# A nanobody against a Bacteroidota TPM domain

The target is a TPM domain-containing protein from Bacteroidota, and the sequence here may be just one domain of it. The site is a helical surface carrying acidic and small side chains, together with a neighbouring strand and loops. All structures and outcomes here are computed predictions, not measurements.

Target sequence: MAKDSLTEQERKAVIAAIEDAELATSGEIRVHLESHCKGDHLDRAAELFTMLKMHKTELRNGVLFYLALKDHKFAILGDKGINEKVPDHFWEDIRDHMQGLFREGKLAQGLSEGIRMAGEQLKAHFPYQKNDRNELSDDISFGQ

Starting nanobody: EVQLVESGGGLVQAGGSLRLSCVASGITFRNFPMAWYRQPPGNERDWVATIVGGSTEYADSVKGRFTVSRDNAKNTLYLQMNSLEPEDTATYYCWDDYNEIWGQGTLVTVSS

Predicted complex (target, then binder):
């Protein structure tokens, strides 16, 4: 079960990173973990992006972190609004940083640091107070 | 530059079939939502079908007759239209929800 890949403490740390990153922005960050990805992982990430309604923010500034843990694949998918604002190679730099930590077995740390890096761009470009979204959806979701 | 180009429209007799294509350029497709809409002469643009990943949804008026599909390797969205009726006459547009882009449209005329 992908849920078992993080301890309770690690899940709380990732959630705290999401909440901290979202504090000063209208952007939304979500994490989806699953064991295996059938087909192309970027295609799966795009599908999940829609299923989680990430494309429905007014400013198109959602960011999804997707991991297929046993396949050792992951993707970071930003919506149109944030993609138009970030520097060239920004997502590649985050991916390389996270991959380094994942290779050391540091799953929660890799997620938390990647989230913080995305959050800095969201804060810089979409500097709105976060509405209360804790009642609307989970920050982390799990597949099989 | 991102563009969507529809093709495959034309004149067809009632009961006939057509296959529409929508080719994207300037981006690589993913499993993002894509849709077909149609605009009958003198009317507003109406939703026809949506595809998200492997899941499809259809307007009631086309269920069982139309099939939406896509080939991400070819950056192409398809609409197979069977058992066409004169009421299916419209300009058909593809819609890329992620990029918020319409295609130019392709005209389908179904004669009785």
């Amino acid at each position: 079960m992908a849920k078992d890949s993080l301890t309770e403490q690690e899940r709380k740390a990732v959630i705290a990173a999401i909440e901290d990153a979202e504090l000063a922005t209208s952007g939304e960050i979500r994490v989806h973990l699953e064991s295996h990805c059938k087909g192309d992982h970027l295609d799966r990430a795009a599908e999940l992006f829609t299923m989680l309604k990430m494309h429905k923010t007014e400013l198109r500034n959602g960011v999804l972190f997707y991991l297929a843990l046993k396949d050792h694949k992951f993707a970071i998918l930003g919506d149109k609004g944030i993609n138009e604002k970030v520097p060239d190679h920004f997502w590649e730099d985050i991916r390389d940083h996270m991959q380094g930590l994942f290779r050391e077995g540091k799953l929660a740390q890799g997620l938390s640091e990647g989230i913080r890096m995305a959050g800095e761009q969201l804060k810089a470009h979409f500097p709105y107070q976060k509405n209360d979204r804790n009642e609307l959806s989970d920050d982390i979701s799990f597949g099989q | 530059e991102v563009q969507l180009v529809e093709s495959g429209g034309g004149l067809v007799q009632a009961g006939g079939s057509l296959r529409l294509s929508c080719v994207a350029s300037g981006i690589t497709f993913r499993n993002f939502p894509m849709a077909w809409y149609r605009q009958p002469p003198g009317n507003e643009r109406d939703w026809v079908a949506t595809i998200v990943g492997g899941s499809t949804e259809y307007a009631d008026s086309v269920k069982g007759r139309f099939t939406v599909s896509r080939d991400n390797a070819k950056n192409t969205l398809y609409l197979q239209m069977n058992s066409l009726e004169p009421e299916d006459t419209a300009t058909y547009y593809c819609w890329d929800d992620y990029n918020e882009i319409w295609g130019q449209g392709t005209l389908v005329t179904v004669s009785s």

Numbering is sequential along each chain and follows no antibody scheme. In the starting model, the nanobody's CDR1 lies along the helix. Its R30 forms a salt bridge with target D43, N31 meets target D43 and E47, and F32 rests against target A46 and L77. Binder P33 and, from CDR2, V52 both touch target T50. In CDR3, D97, Y98, N99 and E100 reach target H55, R60 and the stretch from G78 to K80. This design begins as the current lead, and each candidate is built on and compared with the lead of the moment.

## CDR3 and the target loops

The first candidate changes Y to D at position 98, and predicted engagement is reduced. The binder's tyrosine lies against target D79 and hydrogen bonds to the backbone of target G78, while its own backbone bonds to target R60. With aspartate, the nanobody cannot be placed reliably. Losing the ring and bringing a negative charge near target D79 are both plausible costs.

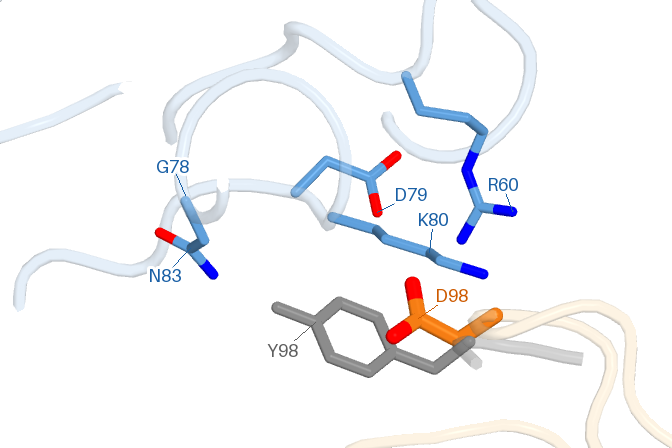
Y to D at position 98, laid onto the lead's pose, with the old side chain gray, the new one orange, and target R60, G78, D79, K80 and N83 blue. Dashes in these pictures mark polar contacts in a single prediction; the description keeps to bonds found in a majority of the models.

With D to L at position 97, predicted binding drops. The binder's aspartate hydrogen bonds to target H55, which a leucine side chain cannot do. No dependable complex emerges, so the need for a polar partner here is an inference.

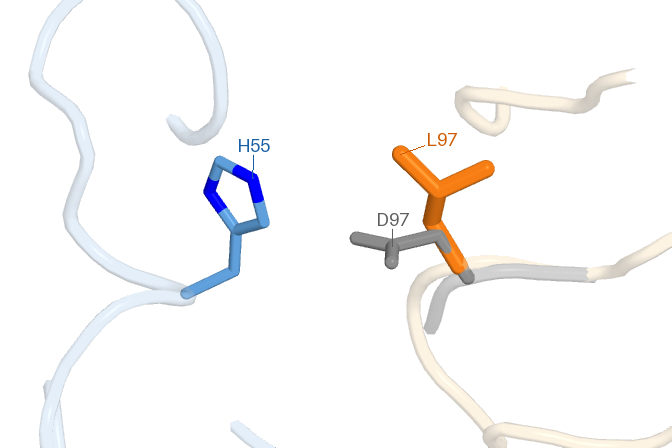
D to L at position 97, superimposed on the lead's pose beside target H55.

For Y to S at position 98, expected affinity is compromised, and the binding mode is again uncertain. Serine keeps a hydroxyl and adds no charge, so repulsion cannot account for both results at this position. What serine and aspartate both lack is the ring's reach and surface toward target G78 and D79.

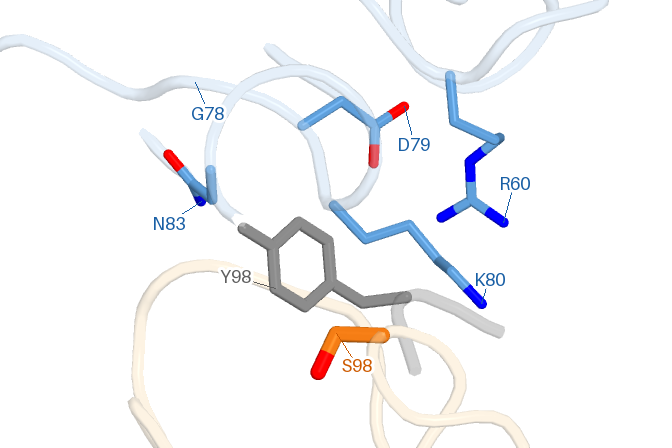
Y to S at position 98, with target R60, G78, D79, K80 and N83.

Changing N to F at position 99 seems to leave predicted affinity about intact. Binder N99 bonds to target K80 through its backbone, whereas the phenylalanine only grazes that lysine. The bond from binder N31 to the backbone of target D43 also disappears. The ring apparently finds little to cover, and the lead keeps its asparagine.

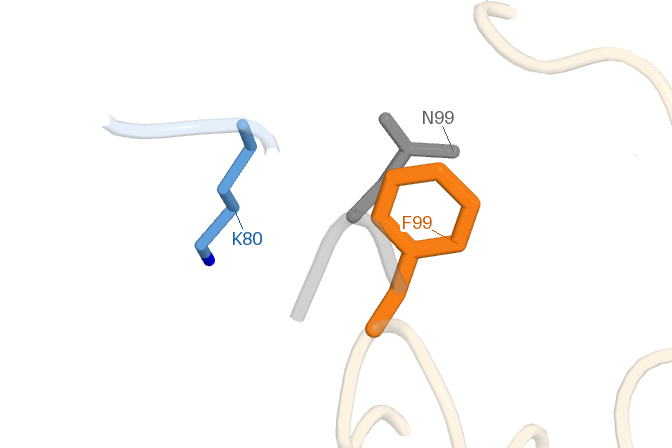
N to F at position 99, next to target K80.

## CDR1 and CDR3 across the site

Pairing F to S at position 32 with Y to K at position 98 is a predicted loss for binding. This removes two binder rings, one against target A46 and L77 and the other against target D79, and leaves no convincing placement. Position 98 is already sensitive on its own, so the share due to serine is unknown.

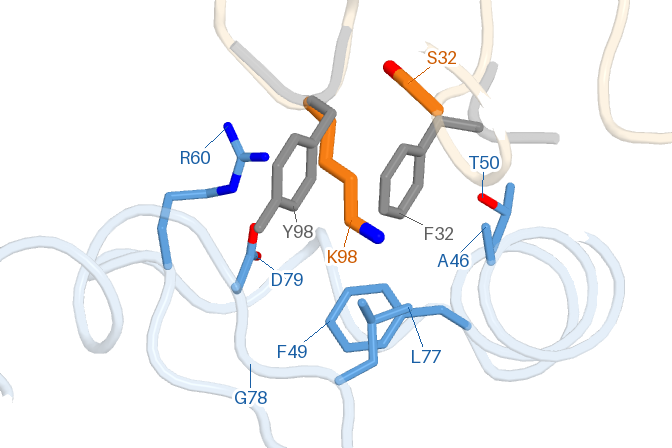
F to S at position 32 and Y to K at position 98, laid onto the lead's pose near target A46, R60, L77, G78 and D79.

From what the model says, P to D at position 33 together with Y to L at position 98 likely diminishes binding. In the lead, the proline sits against target T50, but this candidate's contacts cannot be read with confidence. Aspartate replaces a rigid nonpolar residue with a charge, and leucine lacks tyrosine's flat ring and hydroxyl. Either could matter, and the starting design remains the current lead.

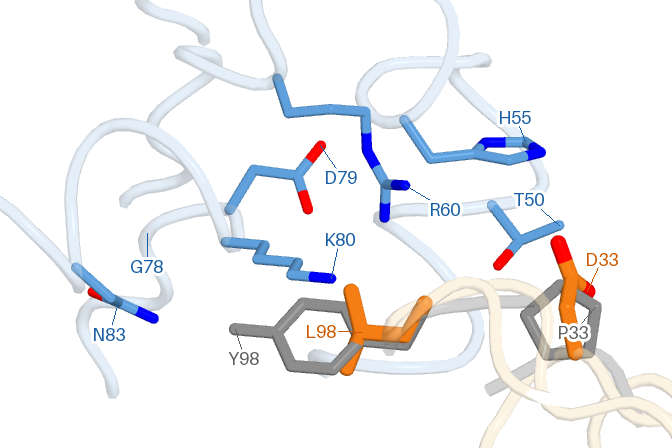
P to D at position 33 and Y to L at position 98, overlaid on the lead's pose with target T50, H55, R60 and D79.

## CDR2 on the helix

Changing V to Y at position 52 improves predicted engagement. Valine touches only target T50, while the larger ring spreads over target E47, T50 and M51.

The interface also adjusts elsewhere. Binder S55 gains a hydrogen bond to target E47, binder D97 gains a salt bridge with target R60, and binder N31 moves its bond from the backbone of target D43 to the side chain. Meanwhile, binder R30 and F32 lose touch with target L42 and A46, respectively. The benefit may come from this reseating as well as from the ring itself. This candidate becomes the current lead.

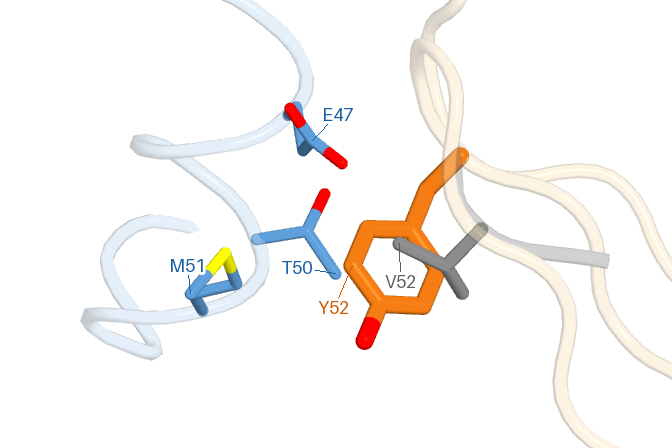
V to Y at position 52, with target E47, T50 and M51.

Given G to I at position 53 and S to T at position 55, predicted binding drops sharply. The glycine just skims target D43 and E47, and the serine lies against E47 and hydrogen bonds to it. The candidate has no trustworthy docked arrangement. Branched side chains may crowd the helix, or the loop may need glycine's flexibility, but the two mutations cannot be separated.

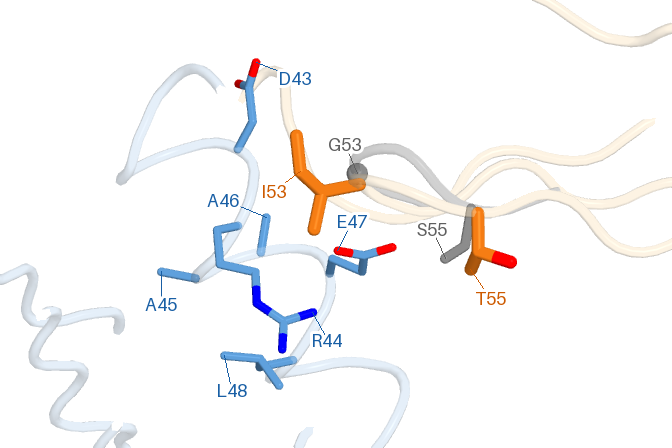
G to I at position 53 and S to T at position 55, laid onto the lead's pose along target D43 to L48.

## CDR1 and the acidic patch

With N to K at position 31 and M to T at position 34, expected affinity is improved. The asparagine hydrogen bonds to target D43. Lysine, longer and positively charged, forms salt bridges with target D40 and D43 and lies against L42 and D43. Binder F32 also picks up contact with target D79.

Neither residue at position 34 makes steady contact with the target. Charge pairing by the lysine is the natural explanation, although an indirect effect of threonine on the loop cannot be excluded. Both mutations are carried into the current lead.

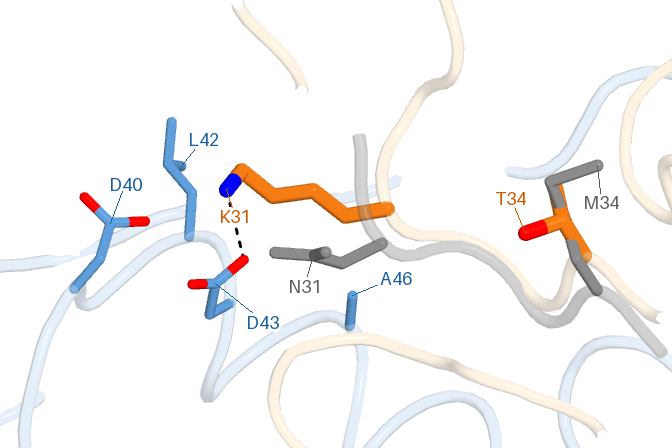
N to K at position 31 and M to T at position 34, with target D40, L42, D43 and A46.

## Polar contacts of CDR2 and CDR3

Combining S to D at position 55 with Y to F at position 98 is a large predicted loss, with no reliable complex to inspect. In the current lead, binder S55 bonds to target E47 through both backbone and side chain. Binder Y98 now rests against target D79 and K80 and hydrogen bonds to N83. Aspartate would put one acid beside another, and phenylalanine removes the tyrosine hydroxyl, so either mutation could be responsible.

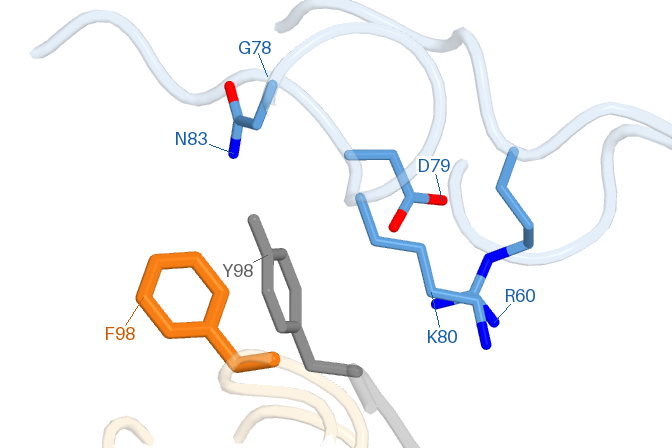
Y to F at position 98, with target R60, G78, D79, K80 and N83.

Changing D to Y at position 97 seems to diminish modelled affinity greatly. The aspartate holds target R60 through a salt bridge and a backbone hydrogen bond. Tyrosine removes the charge and adds considerable bulk, which may be why the nanobody no longer settles into a clear position.

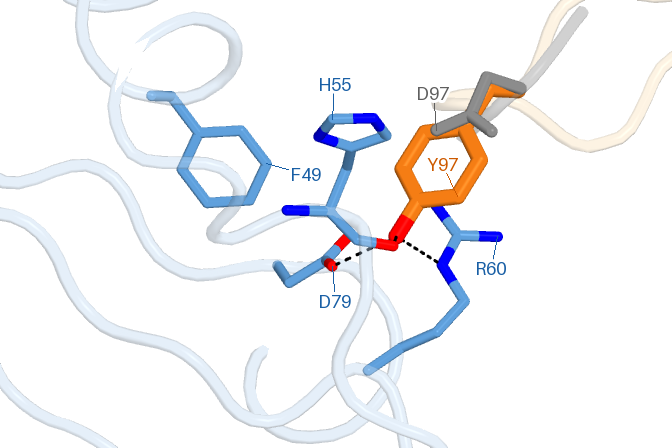
D to Y at position 97, with target F49, H55, R60 and D79.

## The helix face and target R60

According to the model, Y to V at position 52 likely enhances binding by a wide margin. The tyrosine contacts target E47 and T50, while the restored valine sits against target A46, a different partner from the T50 it touches in the starting design.

This reverses an earlier gain, but the binder now carries K31 and T34. Perhaps those mutations seat it so that a compact side chain fits the helix better, though the contacts alone do not explain the size of the effect. The valine candidate becomes the current lead.

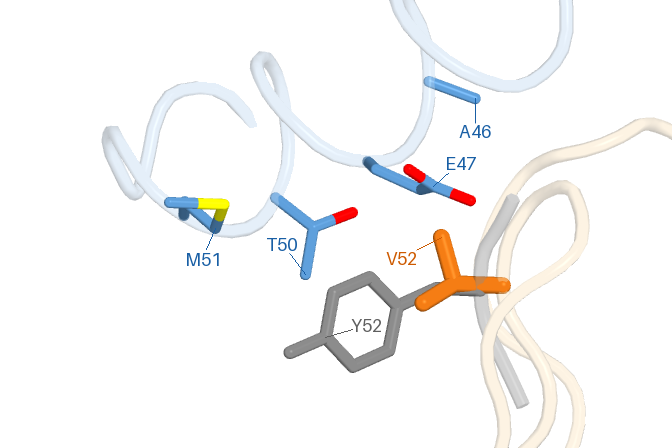
Y to V at position 52, with target A46, E47, T50 and M51.

With D to R at position 97, predicted engagement is greatly reduced. The mutation puts a positive charge where the binder's aspartate pairs with target R60, and no well-defined complex results. Repulsion is a reasonable guess. More generally, leucine, tyrosine and arginine are all larger than aspartate and all lack its carboxylate.

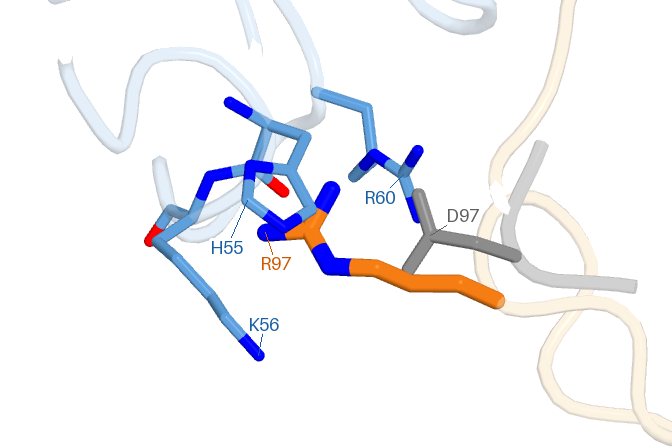
D to R at position 97, superimposed on the lead's pose near target H55, K56 and R60.

Given P to N at position 33 and S to P at position 55, predicted binding falls steeply, and the nanobody's placement is unresolved. Position 33 gives up the ring that touches target T50. At position 55, proline has neither the backbone NH nor the hydroxyl with which serine can bond to target E47. Both mutations could also reshape their loops, so neither can be singled out.

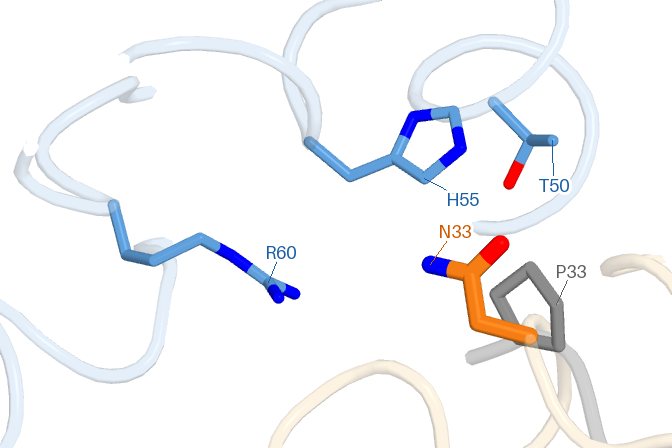
P to N at position 33, laid onto the lead's pose with target T50, H55 and R60.

For V to I at position 52, expected affinity is severely compromised. Isoleucine is just one carbon larger, yet it contacts target E47 and T50 in place of A46, much as tyrosine does. That suggests the fit against A46 leaves little spare room in this lead.

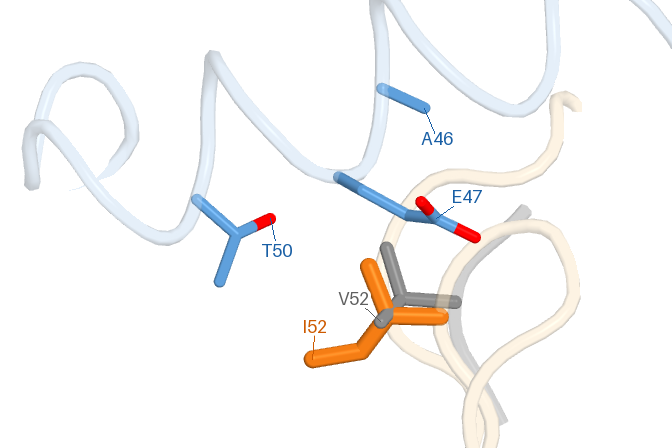
V to I at position 52, with target A46, E47 and T50.

Changing V to N at position 52 appears to weaken predicted affinity greatly. Asparagine trades valine's nonpolar contact for hydrogen bonds to target T50 and the backbone of target A46. An amide must shed water to enter an interface, and these bonds may not repay that cost along with the lost packing.

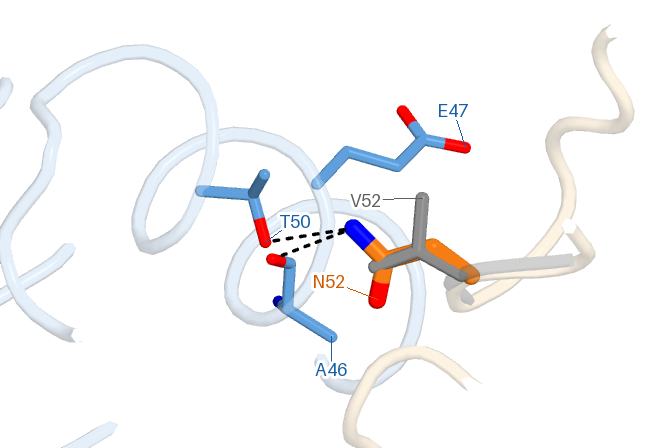
V to N at position 52, with target A46, E47 and T50.

## CDR1 between helix and strand

The mutation F to Y at position 32 is a predicted loss for binding. Phenylalanine nestles against target F49, L77 and D79. Tyrosine instead hydrogen bonds to the backbone of target G78, and binder V52 gains contact with target E47. Satisfying the hydroxyl probably draws the ring out of a largely hydrophobic seat, and the lead keeps F32.

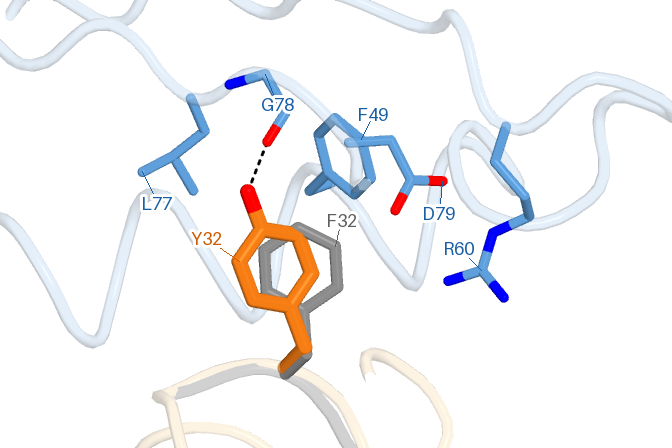
F to Y at position 32, with target F49, R60, L77, G78 and D79.

## The whole interface

The best design overall is: EVQLVESGGGLVQAGGSLRLSCVASGITFRKFPTAWYRQPPGNERDWVATIVGGSTEYADSVKGRFTVSRDNAKNTLYLQMNSLEPEDTATYYCWDDYNEIWGQGTLVTVSS

It differs from the start only by N to K at position 31 and M to T at position 34, since position 52 returns to valine. Its predicted binding is far better than that of the starting design, and its interface is modelled with confidence.

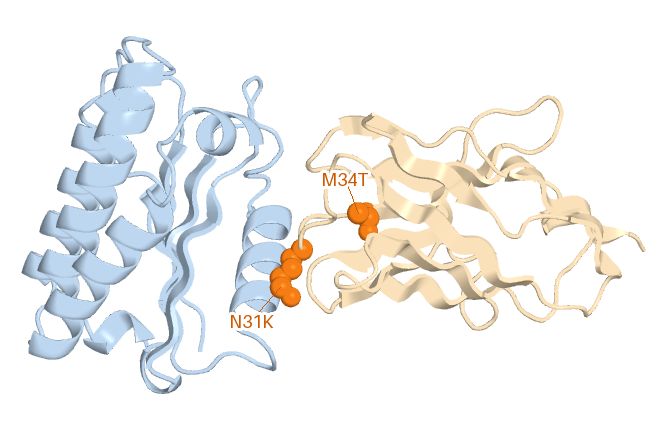
The final complex, with the target pale blue, the nanobody pale orange, and the side chains that differ from the start as orange spheres.

The predictions favor a binder with complementary charges around a closely fitted nonpolar centre. They favor lysine at position 31 facing target D40 and D43, a mutation tested only alongside T34. Across the site, a short acid at position 97 pairs with target R60, supported by binder E100.

Between these, the preferred binder residues are phenylalanine at 32 against target F49 and L77 and, once K31 and T34 are present, valine at 52 against target A46. Tyrosine at 98 covers target D79 and K80 and bonds to N83. Binder P33 touches target T50, while the binder's G54 backbone and S55 bond to target E47. The case for keeping P33, G53 and S55 rests on paired mutations only.

The predictions argue against removing the acid at 97, the ring at 98 or the small residues of CDR2. In this background they also disfavor a hydroxyl on the ring at 32 and a larger or polar side chain at 52, even where new hydrogen bonds form. Because the preference at 52 depends on the rest of the binder, it deserves retesting whenever CDR1 changes.